# Designing a minibinder against an acyl-CoA thioesterase

The target is an acyl-CoA thioesterase from Gammaproteobacteria.

Target sequence: MAKSKSLLTSHTIEVEVPFFDTDPMGITWHGNYVKYFELVRCALLEKIGYGYRDMANSGFSWPIVDMRVKYVKSSTFFQKINVQATIVEYENRLKIEYRITDKETAVTITKGFTIQVAVDIESGEMCFCSPSILIEKLQP

Starting binder sequence: GQLELIRLQYETHEDLREEFPGEVTEEDARLVNRLVRALFPTVPPRRLPAEARRAARELVRERIRARR

A model of the two together, with the target as the first chain:
């Protein structure tokens, strides 16, 4: 398992839930948690030096092939939440786990994961092993 | 489309990794990609995951056996 670089494999952002992210009851619409996952994923990948621009420049696209979201508690507009992403697998697939907590109480609101795989842009071929450029950013 | 094909290839590779841990090579995987791509337009979508899994399993089993 690829957990040897914990300080470089995890990142947290703070989000204040905007009013327009909520339904008429003032509850965050469930689809917006995926948007928050994307925000922290982008920040995490930038942190390790392999953001989406770097991915494209390396000749690979990284489609999401699987995702899970577990809704534990609701959140409301203007609530401050911490959104954390952690890379937990990277050698054959890029698996990122997410946890969203209330900033003040640390109570879990939402958790989940995404799985991405590398596809060579030129050939359209799905890679069995992740490209060396990703491995090099994450291995000890 | 292309994303559906990639997802099927991915799921097939994961099944193979689980069944043949440590024994699937990159070349095996490339052949599986081609096999799944060939099945994709010819097998109805509802049967496609099971048929891809079966065909890929047989291919990889034969290749592992040939390596002795």
């Amino acid at each position: 398992m690829a957990k040897s670089k914990s300080l470089l494999t995890s990142h947290t952002i703070e989000v204040e839930v905007p009013f327009f992210d909520t339904d008429p009851m003032g509850i965050t619409w469930h689809g917006n948690y995926v948007k928050y996952f994307e925000l922290v994923r982008c920040a995490l990948l930038e942190k390790i030096g392999y953001g989406y621009r770097d991915m494209a420049n390396s000749g690979f696209s990284w489609p999401i092939v699987d995702m899970r979201v577990k809704y534990v508690k609701s959140s409301t507009f203007f609530q401050k939440i911490n959104v954390q992403a952690t890379i937990v697998e990277y050698e054959n697939r890029l698996k990122i786990e997410y946890r969203i907590t209330d900033k003040e109480t640390a109570v879990t609101i939402t958790k989940g994961f995404t799985i991405q795989v590398a596809v060579d842009i030129e050939s359209g071929e799905m890679c069995f092993c992740s490209p060396s450029i990703l491995i090099e950013k994450l291995q000890p | 489309g292309q994303l559906e094909l990639i997802r099927l290839q991915y799921e097939t590779h994961e099944d193979l990794r689980e069944e043949f841990p440590g024994e699937v090579t990159e070349e095996d995987a490339r052949l599986v990609n081609r096999l799944v791509r060939a099945l994709f337009p010819t097998v109805p979508p509802r049967r496609l995951p099971a048929e891809a899994r079966r065909a890929a399993r047989e291919l990889v089993r034969e290749r592992i056996r040939a390596r002795r």

Every structure and outcome here is a computed prediction, not a laboratory measurement.

## The binder's helices and the surface around target M126

Can we order Q9Y/V24N without worrying about losing binding?

Result: No, predicted binding falls far below that of the starting design. Originally, binder Q9 in helix 1 rests against target M126, and binder V24, in a loop, against target F128. Asparagine is plausibly a poorer partner than valine for an aromatic ring, but the variant cannot be placed reliably on the target, so its contacts are unknown. The starting sequence remains the working design.

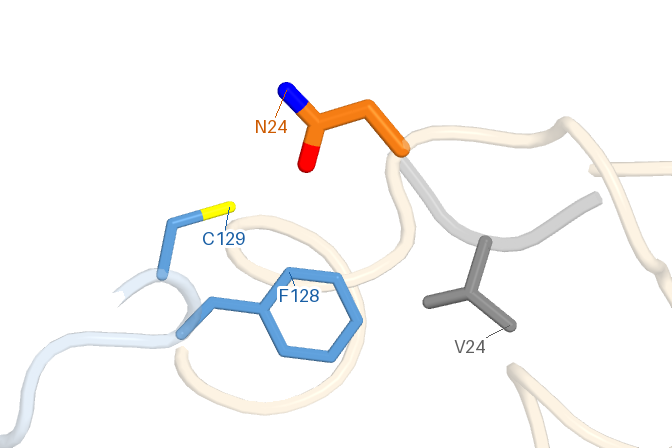
V24N laid onto the earlier design's pose, with the old side chain gray, the new one orange and target F128 and C129 blue. Here and below, any dashes link polar atoms that lie close in one sampled model; the text goes by what most predictions agree on, which may be fewer bonds.

Does I6F/Y10E/V24Y weaken or strengthen binding?

Result: It is predicted to weaken it greatly. Binder Y10, in helix 1, lies across target V65, R93, I115, V117 and M126 and hydrogen-bonds to R93. Glutamate forms a salt bridge with that arginine but leaves V65 and I115, while binder E14 loses its own bridge to R93. Since binder F6 and Y24 keep their predecessors' partners, the missing ring at position 10 is the leading suspect.

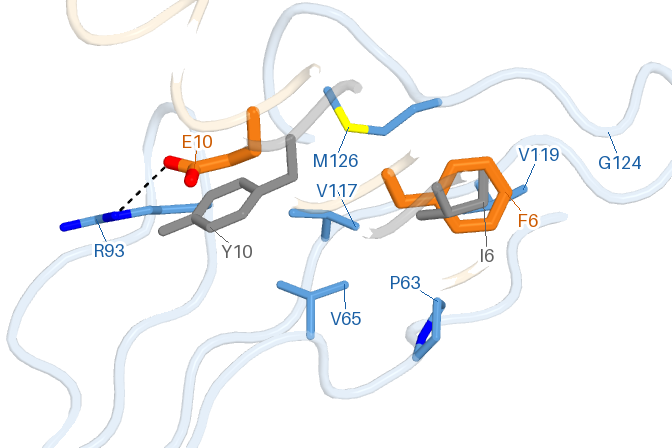
Y10E and I6F among target V65, R93, V117, V119 and M126.

How would you characterise the impact of Q9L/E11W on the bound state?

Result: The modelled bound state is stabilised, and this becomes the working design. Binder L9 meets target M126 as glutamine did, and its hydrocarbon side chain may suit methionine better. Further along helix 1, W11 reaches target D66, where E11 had no lasting contact. Binder R7 also gains a hydrogen bond to the backbone of target I64. Either change could supply the benefit.

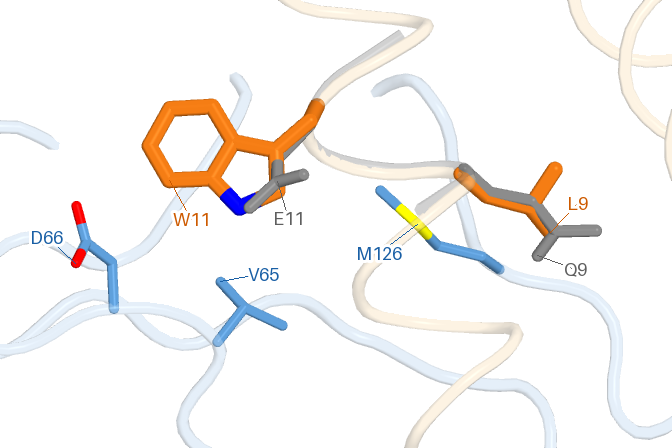
Q9L and E11W with target V65, D66 and M126.

What is your verdict on P41E/L48A: tighter, looser or the same?

Result: Much looser, by prediction. Binder positions 41, in helix 2, and 48, in helix 3, make no consistent contact with the target before or after. Yet binder R7 and R17 lose hydrogen bonds to target I64 and N92, respectively. Shortening a leucine might disturb the binder's own fold, but direct contacts do not explain the loss.

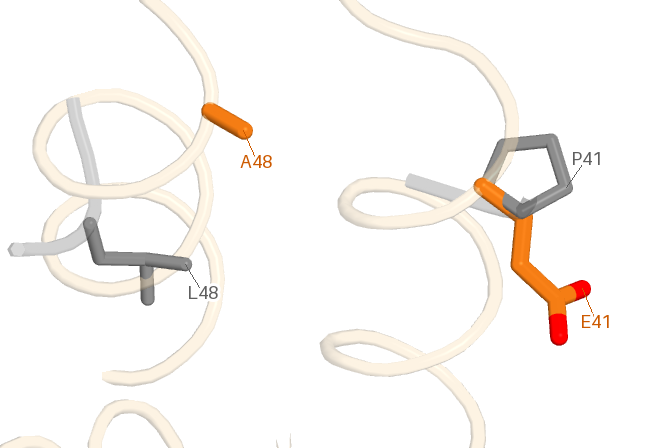
P41E and L48A, with no target residue near enough to draw.

Our budget covers only designs that improve binding. Does L9K/A29G qualify?

Result: It doesn't; computed binding drops sharply. Binder K9 still touches target M126 but brings a charge beside that nonpolar side chain. In helix 2, binder A29 sits against target F128, which glycine hardly reaches. Glycine also tends to destabilise helices, so both changes could contribute.

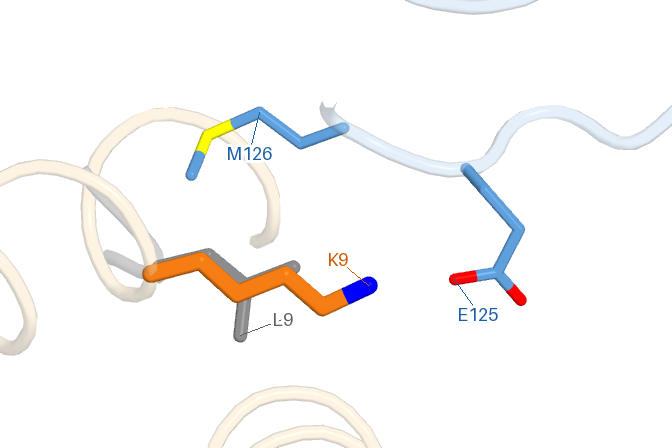
L9K beside target E125 and M126.

## The target's F128 loop and the strands at V65 and I115

Is R17M/E26Y/R30Y safe to order without losing binding?

Result: No, a large loss is expected. Binder R17, in helix 1, leans on target N92 and F128, hydrogen-bonding to the former and to the backbone of the latter. In helix 2, binder E26 touches target F128 and C129, while binder R30 has no regular partner. Methionine cannot replace arginine's hydrogen bonds, but the variant's placement is too uncertain to show what fails.

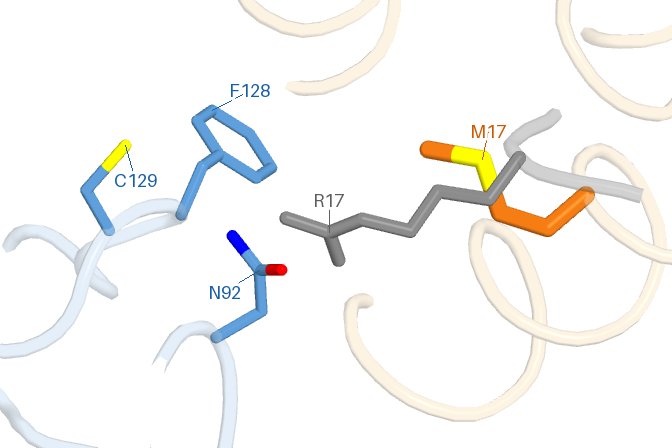
R17M near target N92, F128 and C129.

Will L3Y/Y10I strengthen binding or weaken it?

Result: It weakens modelled binding severely. Binder I10 retains target V65 and M126 but gives up R93, I115 and V117, suggesting that a short hydrophobic side chain cannot span this patch. Early in helix 1, binder L3 touches target P63, whereas Y3 only grazes target I64. Binder I6 also loses its hold on target V119 and M126.

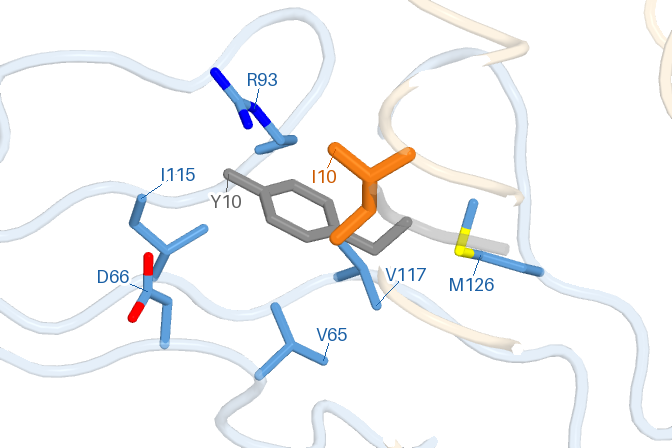
Y10I facing target V65, R93, I115, V117 and M126.

What does R7N/N33D do to the bound state?

Result: It is strongly destabilised in the prediction. Binder R7 lies along target V65 and hydrogen-bonds to the I64 backbone; the shorter asparagine scarcely reaches either. In helix 2, binder N33 hydrogen-bonds to target E125, but D33 merely brushes target M126. An acid may be repelled by E125, which also loses its salt bridge with binder R37.

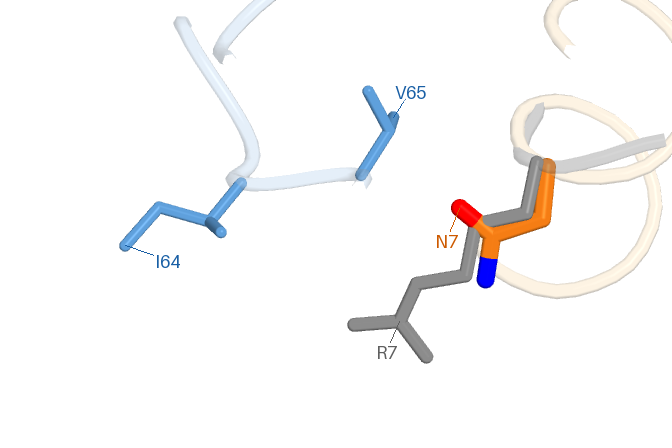
R7N next to target I64 and V65.

Tighter, looser or the same: where does Y10M/R17M fall?

Result: Far looser, as computed. Binder M10 touches target V65, V117 and M126 but lacks tyrosine's contacts with R93 and I115. Binder M17 stays against target N92 and F128 without arginine's hydrogen bonds. Much of the nonpolar contact survives, which suggests that the polar ends of the original side chains matter.

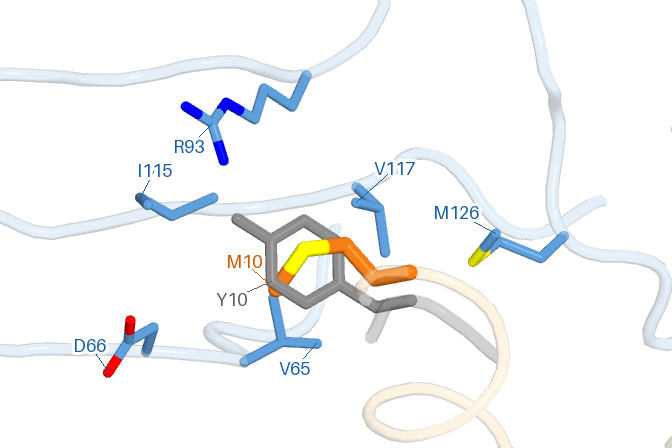
Y10M with target V65, R93, I115, V117 and M126.

If we can pay only for improvements, does T12V/H13T/P41E qualify?

Result: It qualifies; predicted binding rises, and all three changes enter the working design. In helix 1, binder T13 touches target M126 and F128 just as histidine did, while binder positions 12 and 41 stay off the interface. Binder N33 regains a hydrogen bond to the target M126 backbone, but other contacts disappear, leaving no clear cause for the gain. Because P41E is tolerated here, L48A looks the likelier culprit in P41E/L48A.

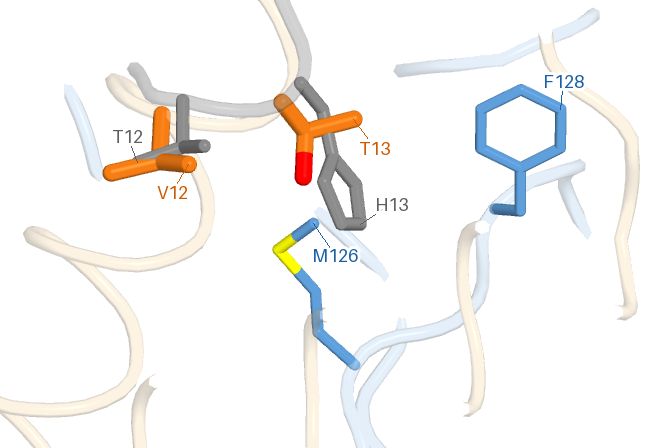
H13T and T12V with target M126 and F128.

Can we order Q2R/T13H/E41P with no fear for binding?

Result: No, binding is expected to drop. Binder Q2, early in helix 1, hydrogen-bonds to the backbone of target G124, whereas arginine only rests against it. The other changes restore starting residues: binder H13 still meets target M126 and F128, and binder P41 has no lasting partner. The lost bond may matter, but so may the reversals.

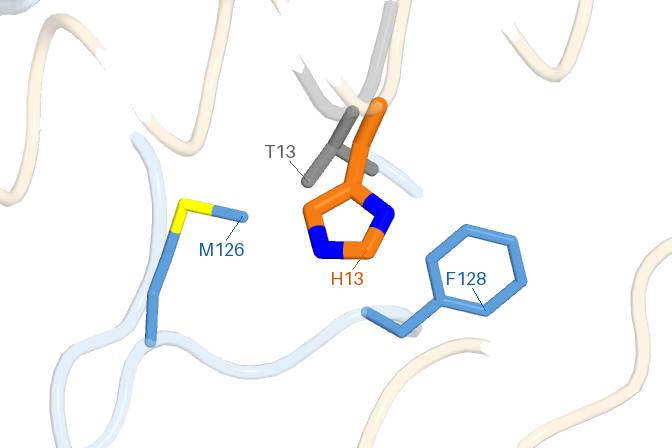
T13H beside target M126 and F128.

Does L3M/R17E/A29M weaken or strengthen the interaction?

Result: It weakens it markedly in the prediction. Binder E17 still touches target F128 but loses arginine's bond to that backbone and its contact with target N92. Binder M3 settles against target P63, and binder M29 keeps alanine's contact with F128. Meanwhile binder Y10 loses its hydrogen bond to target R93, so the reversed charge or added bulk may shift helix 1.

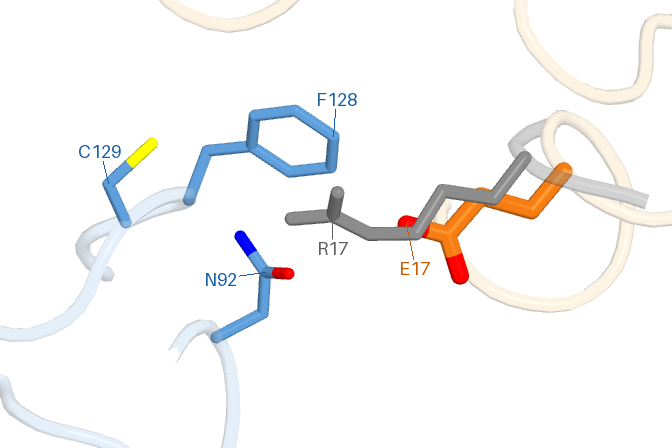
R17E facing target N92, F128 and C129.

## Binder helix 1, along target D66 and R93

How would you describe the bound state after Q2R/L9Q/W11F?

Result: It is predicted to be much less stable. Binder R2 loses glutamine's bond to target G124. Binder Q9 and F11 keep their respective contacts with target M126 and D66, although glutamine is probably a poorer match than leucine for methionine. Elsewhere, binder T13 parts from target M126 and binder V24 from target F128. No single change can take the blame.

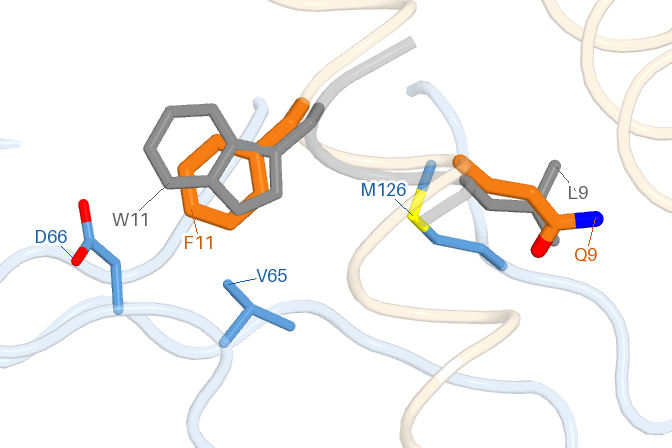
W11F and L9Q with target V65, D66 and M126.

Your verdict on W11Y/R17Y: tighter, looser or unchanged?

Result: Much looser in the model. Binder Y11 only skims target V65 and D66, where tryptophan sat against D66. Binder Y17 preserves arginine's contacts with target N92 and F128, including the backbone hydrogen bond, so these contacts do not explain the drop. The cost may be indirect: binder R7 loses its bond to target I64, and binder Y10 leaves target V117.

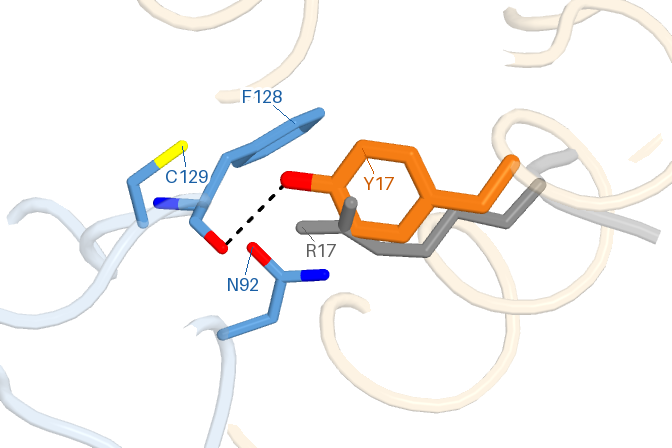
R17Y beside target N92, F128 and C129.

With funds only for better binders, does W11K/A38R make the cut?

Result: It does; computed binding goes up, and the working design takes both changes. Binder K11 gives up tryptophan's contact with target D66, and position 38, in binder helix 2, has no persistent partner as alanine or arginine. Added positive charge might complement target acids such as D66 and E125 from a distance, but no new contact accounts for the gain. The tryptophan appears dispensable in this setting.

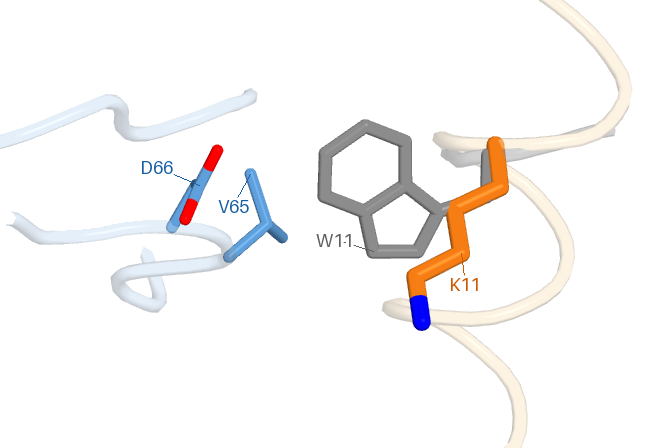
W11K near target V65 and D66.

Could we order Y10L/E14Y and count on keeping binding?

Result: No, predicted binding falls steeply. Binder L10 keeps target V117 but loses V65, R93 and I115. Binder Y14 finds no stable contact to replace glutamate's salt bridge with target R93. That arginine thus loses both a hydrogen bond and a charge partner, a plausible source of the damage.

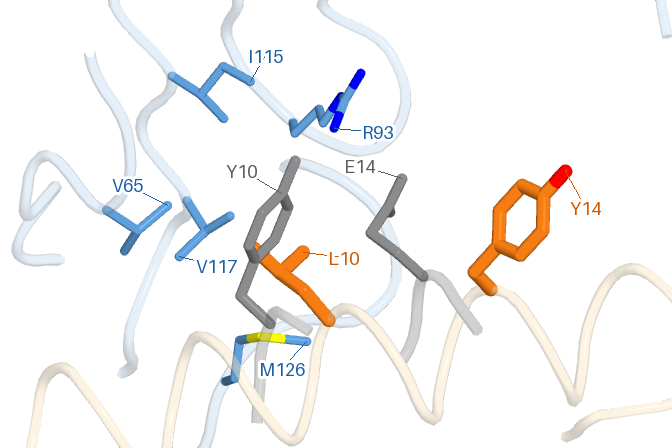
Y10L and E14Y among target V65, R93, I115 and V117.

Is binding stronger or weaker with L3P/L9Y/R17N?

Result: Far weaker, the prediction says. Binder N17 hardly reaches target F128 and loses arginine's backbone bond and contact with target N92. Binder Y9 still meets target M126. Binder P3 drops leucine's faint contacts with target P63 and I64 and may distort helix 1, which would fit the loss of the hydrogen bonds from binder Q2 and R7.

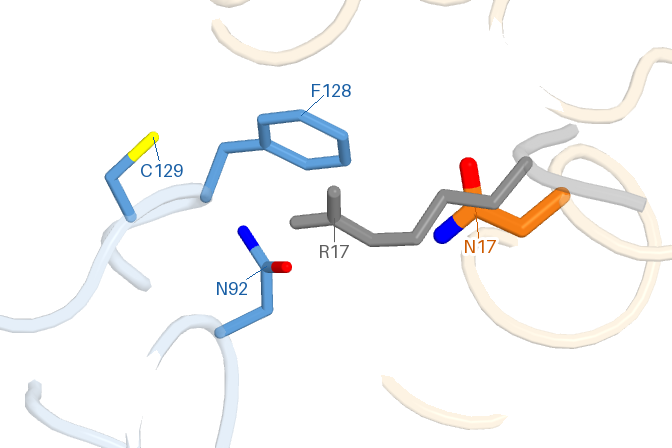
R17N with target N92, F128 and C129.

## The target loop at G124 and E125

What impact does I6A/L9R have on the bound state?

Result: The modelled complex is greatly destabilised. Binder R9 keeps leucine's contact with target M126 and adds a salt bridge to E125 and a hydrogen bond to the G124 backbone. However, binder Q2 and R37 lose their own bonds to G124, and binder A6 only grazes target V119 and M126, where isoleucine fitted closely. The new polar contacts apparently cannot repay those losses.

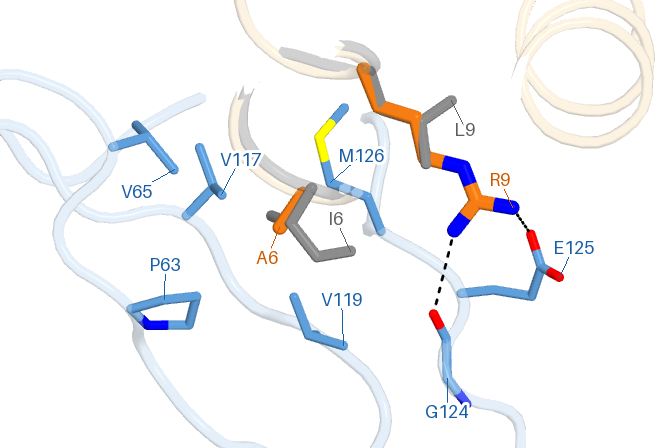
I6A and L9R among target V119, G124, E125 and M126.

How do you judge Q2R/R30Q: tighter, looser or the same?

Result: Looser, by prediction. Binder R2 again forfeits the hydrogen bond to target G124. Binder Q30 loses arginine's slight touch on target E125, which gains a salt bridge with binder R34. Every design containing Q2R loses that G124 bond and fares worse, which points to glutamine being useful, although Q2R never appears alone.

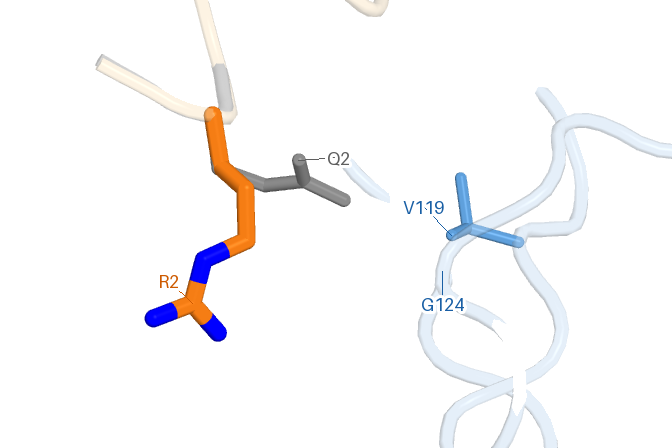
Q2R near target V119 and G124.

## The whole interface

The best design carries Q9L/E11K/T12V/H13T/A38R/P41E relative to the start. It is predicted to bind far better, with a confidently modelled interface.

Final binder sequence: GQLELIRLLYKVTEDLREEFPGEVTEEDARLVNRLVRRLFETVPPRRLPAEARRAARELVRERIRARR

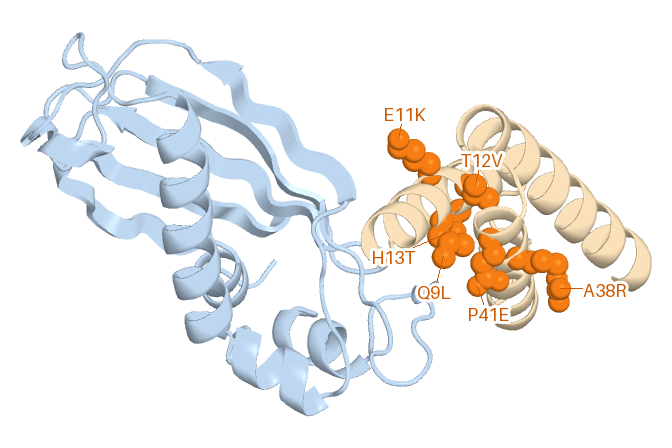
The final complex, with the target pale blue, the binder pale orange and side chains that differ from the start as orange spheres.

So what does this target want from a binder? Changes always come in groups here, so preferences at single positions are inferences.

The predictions favor tyrosine at binder position 10, spanning target V65, I115 and V117 while hydrogen-bonding to R93, with binder E14 supplying a salt bridge to the same arginine. They favor largely nonpolar cover for the target's loops: binder I6 against target V119 and M126, binder L9 against M126, and binder V24 and A29 against target F128, with binder T13 touching both M126 and F128.

Around these, they favor side chains that hydrogen-bond to the target's backbone: binder Q2 and R37 to G124, R7 to I64, R17 to F128, and N33 to M126. Binder positions 11, 12, 38 and 41 accept changes without needing direct contact.

The predictions disfavor designs that replace binder Y10 or R17, shorten I6, R7, A29 or L48, or put a charge at position 2, 9 or 33. Even a new salt bridge offers no predicted gain when it comes at the expense of the established hydrophobic fit and hydrogen bonds.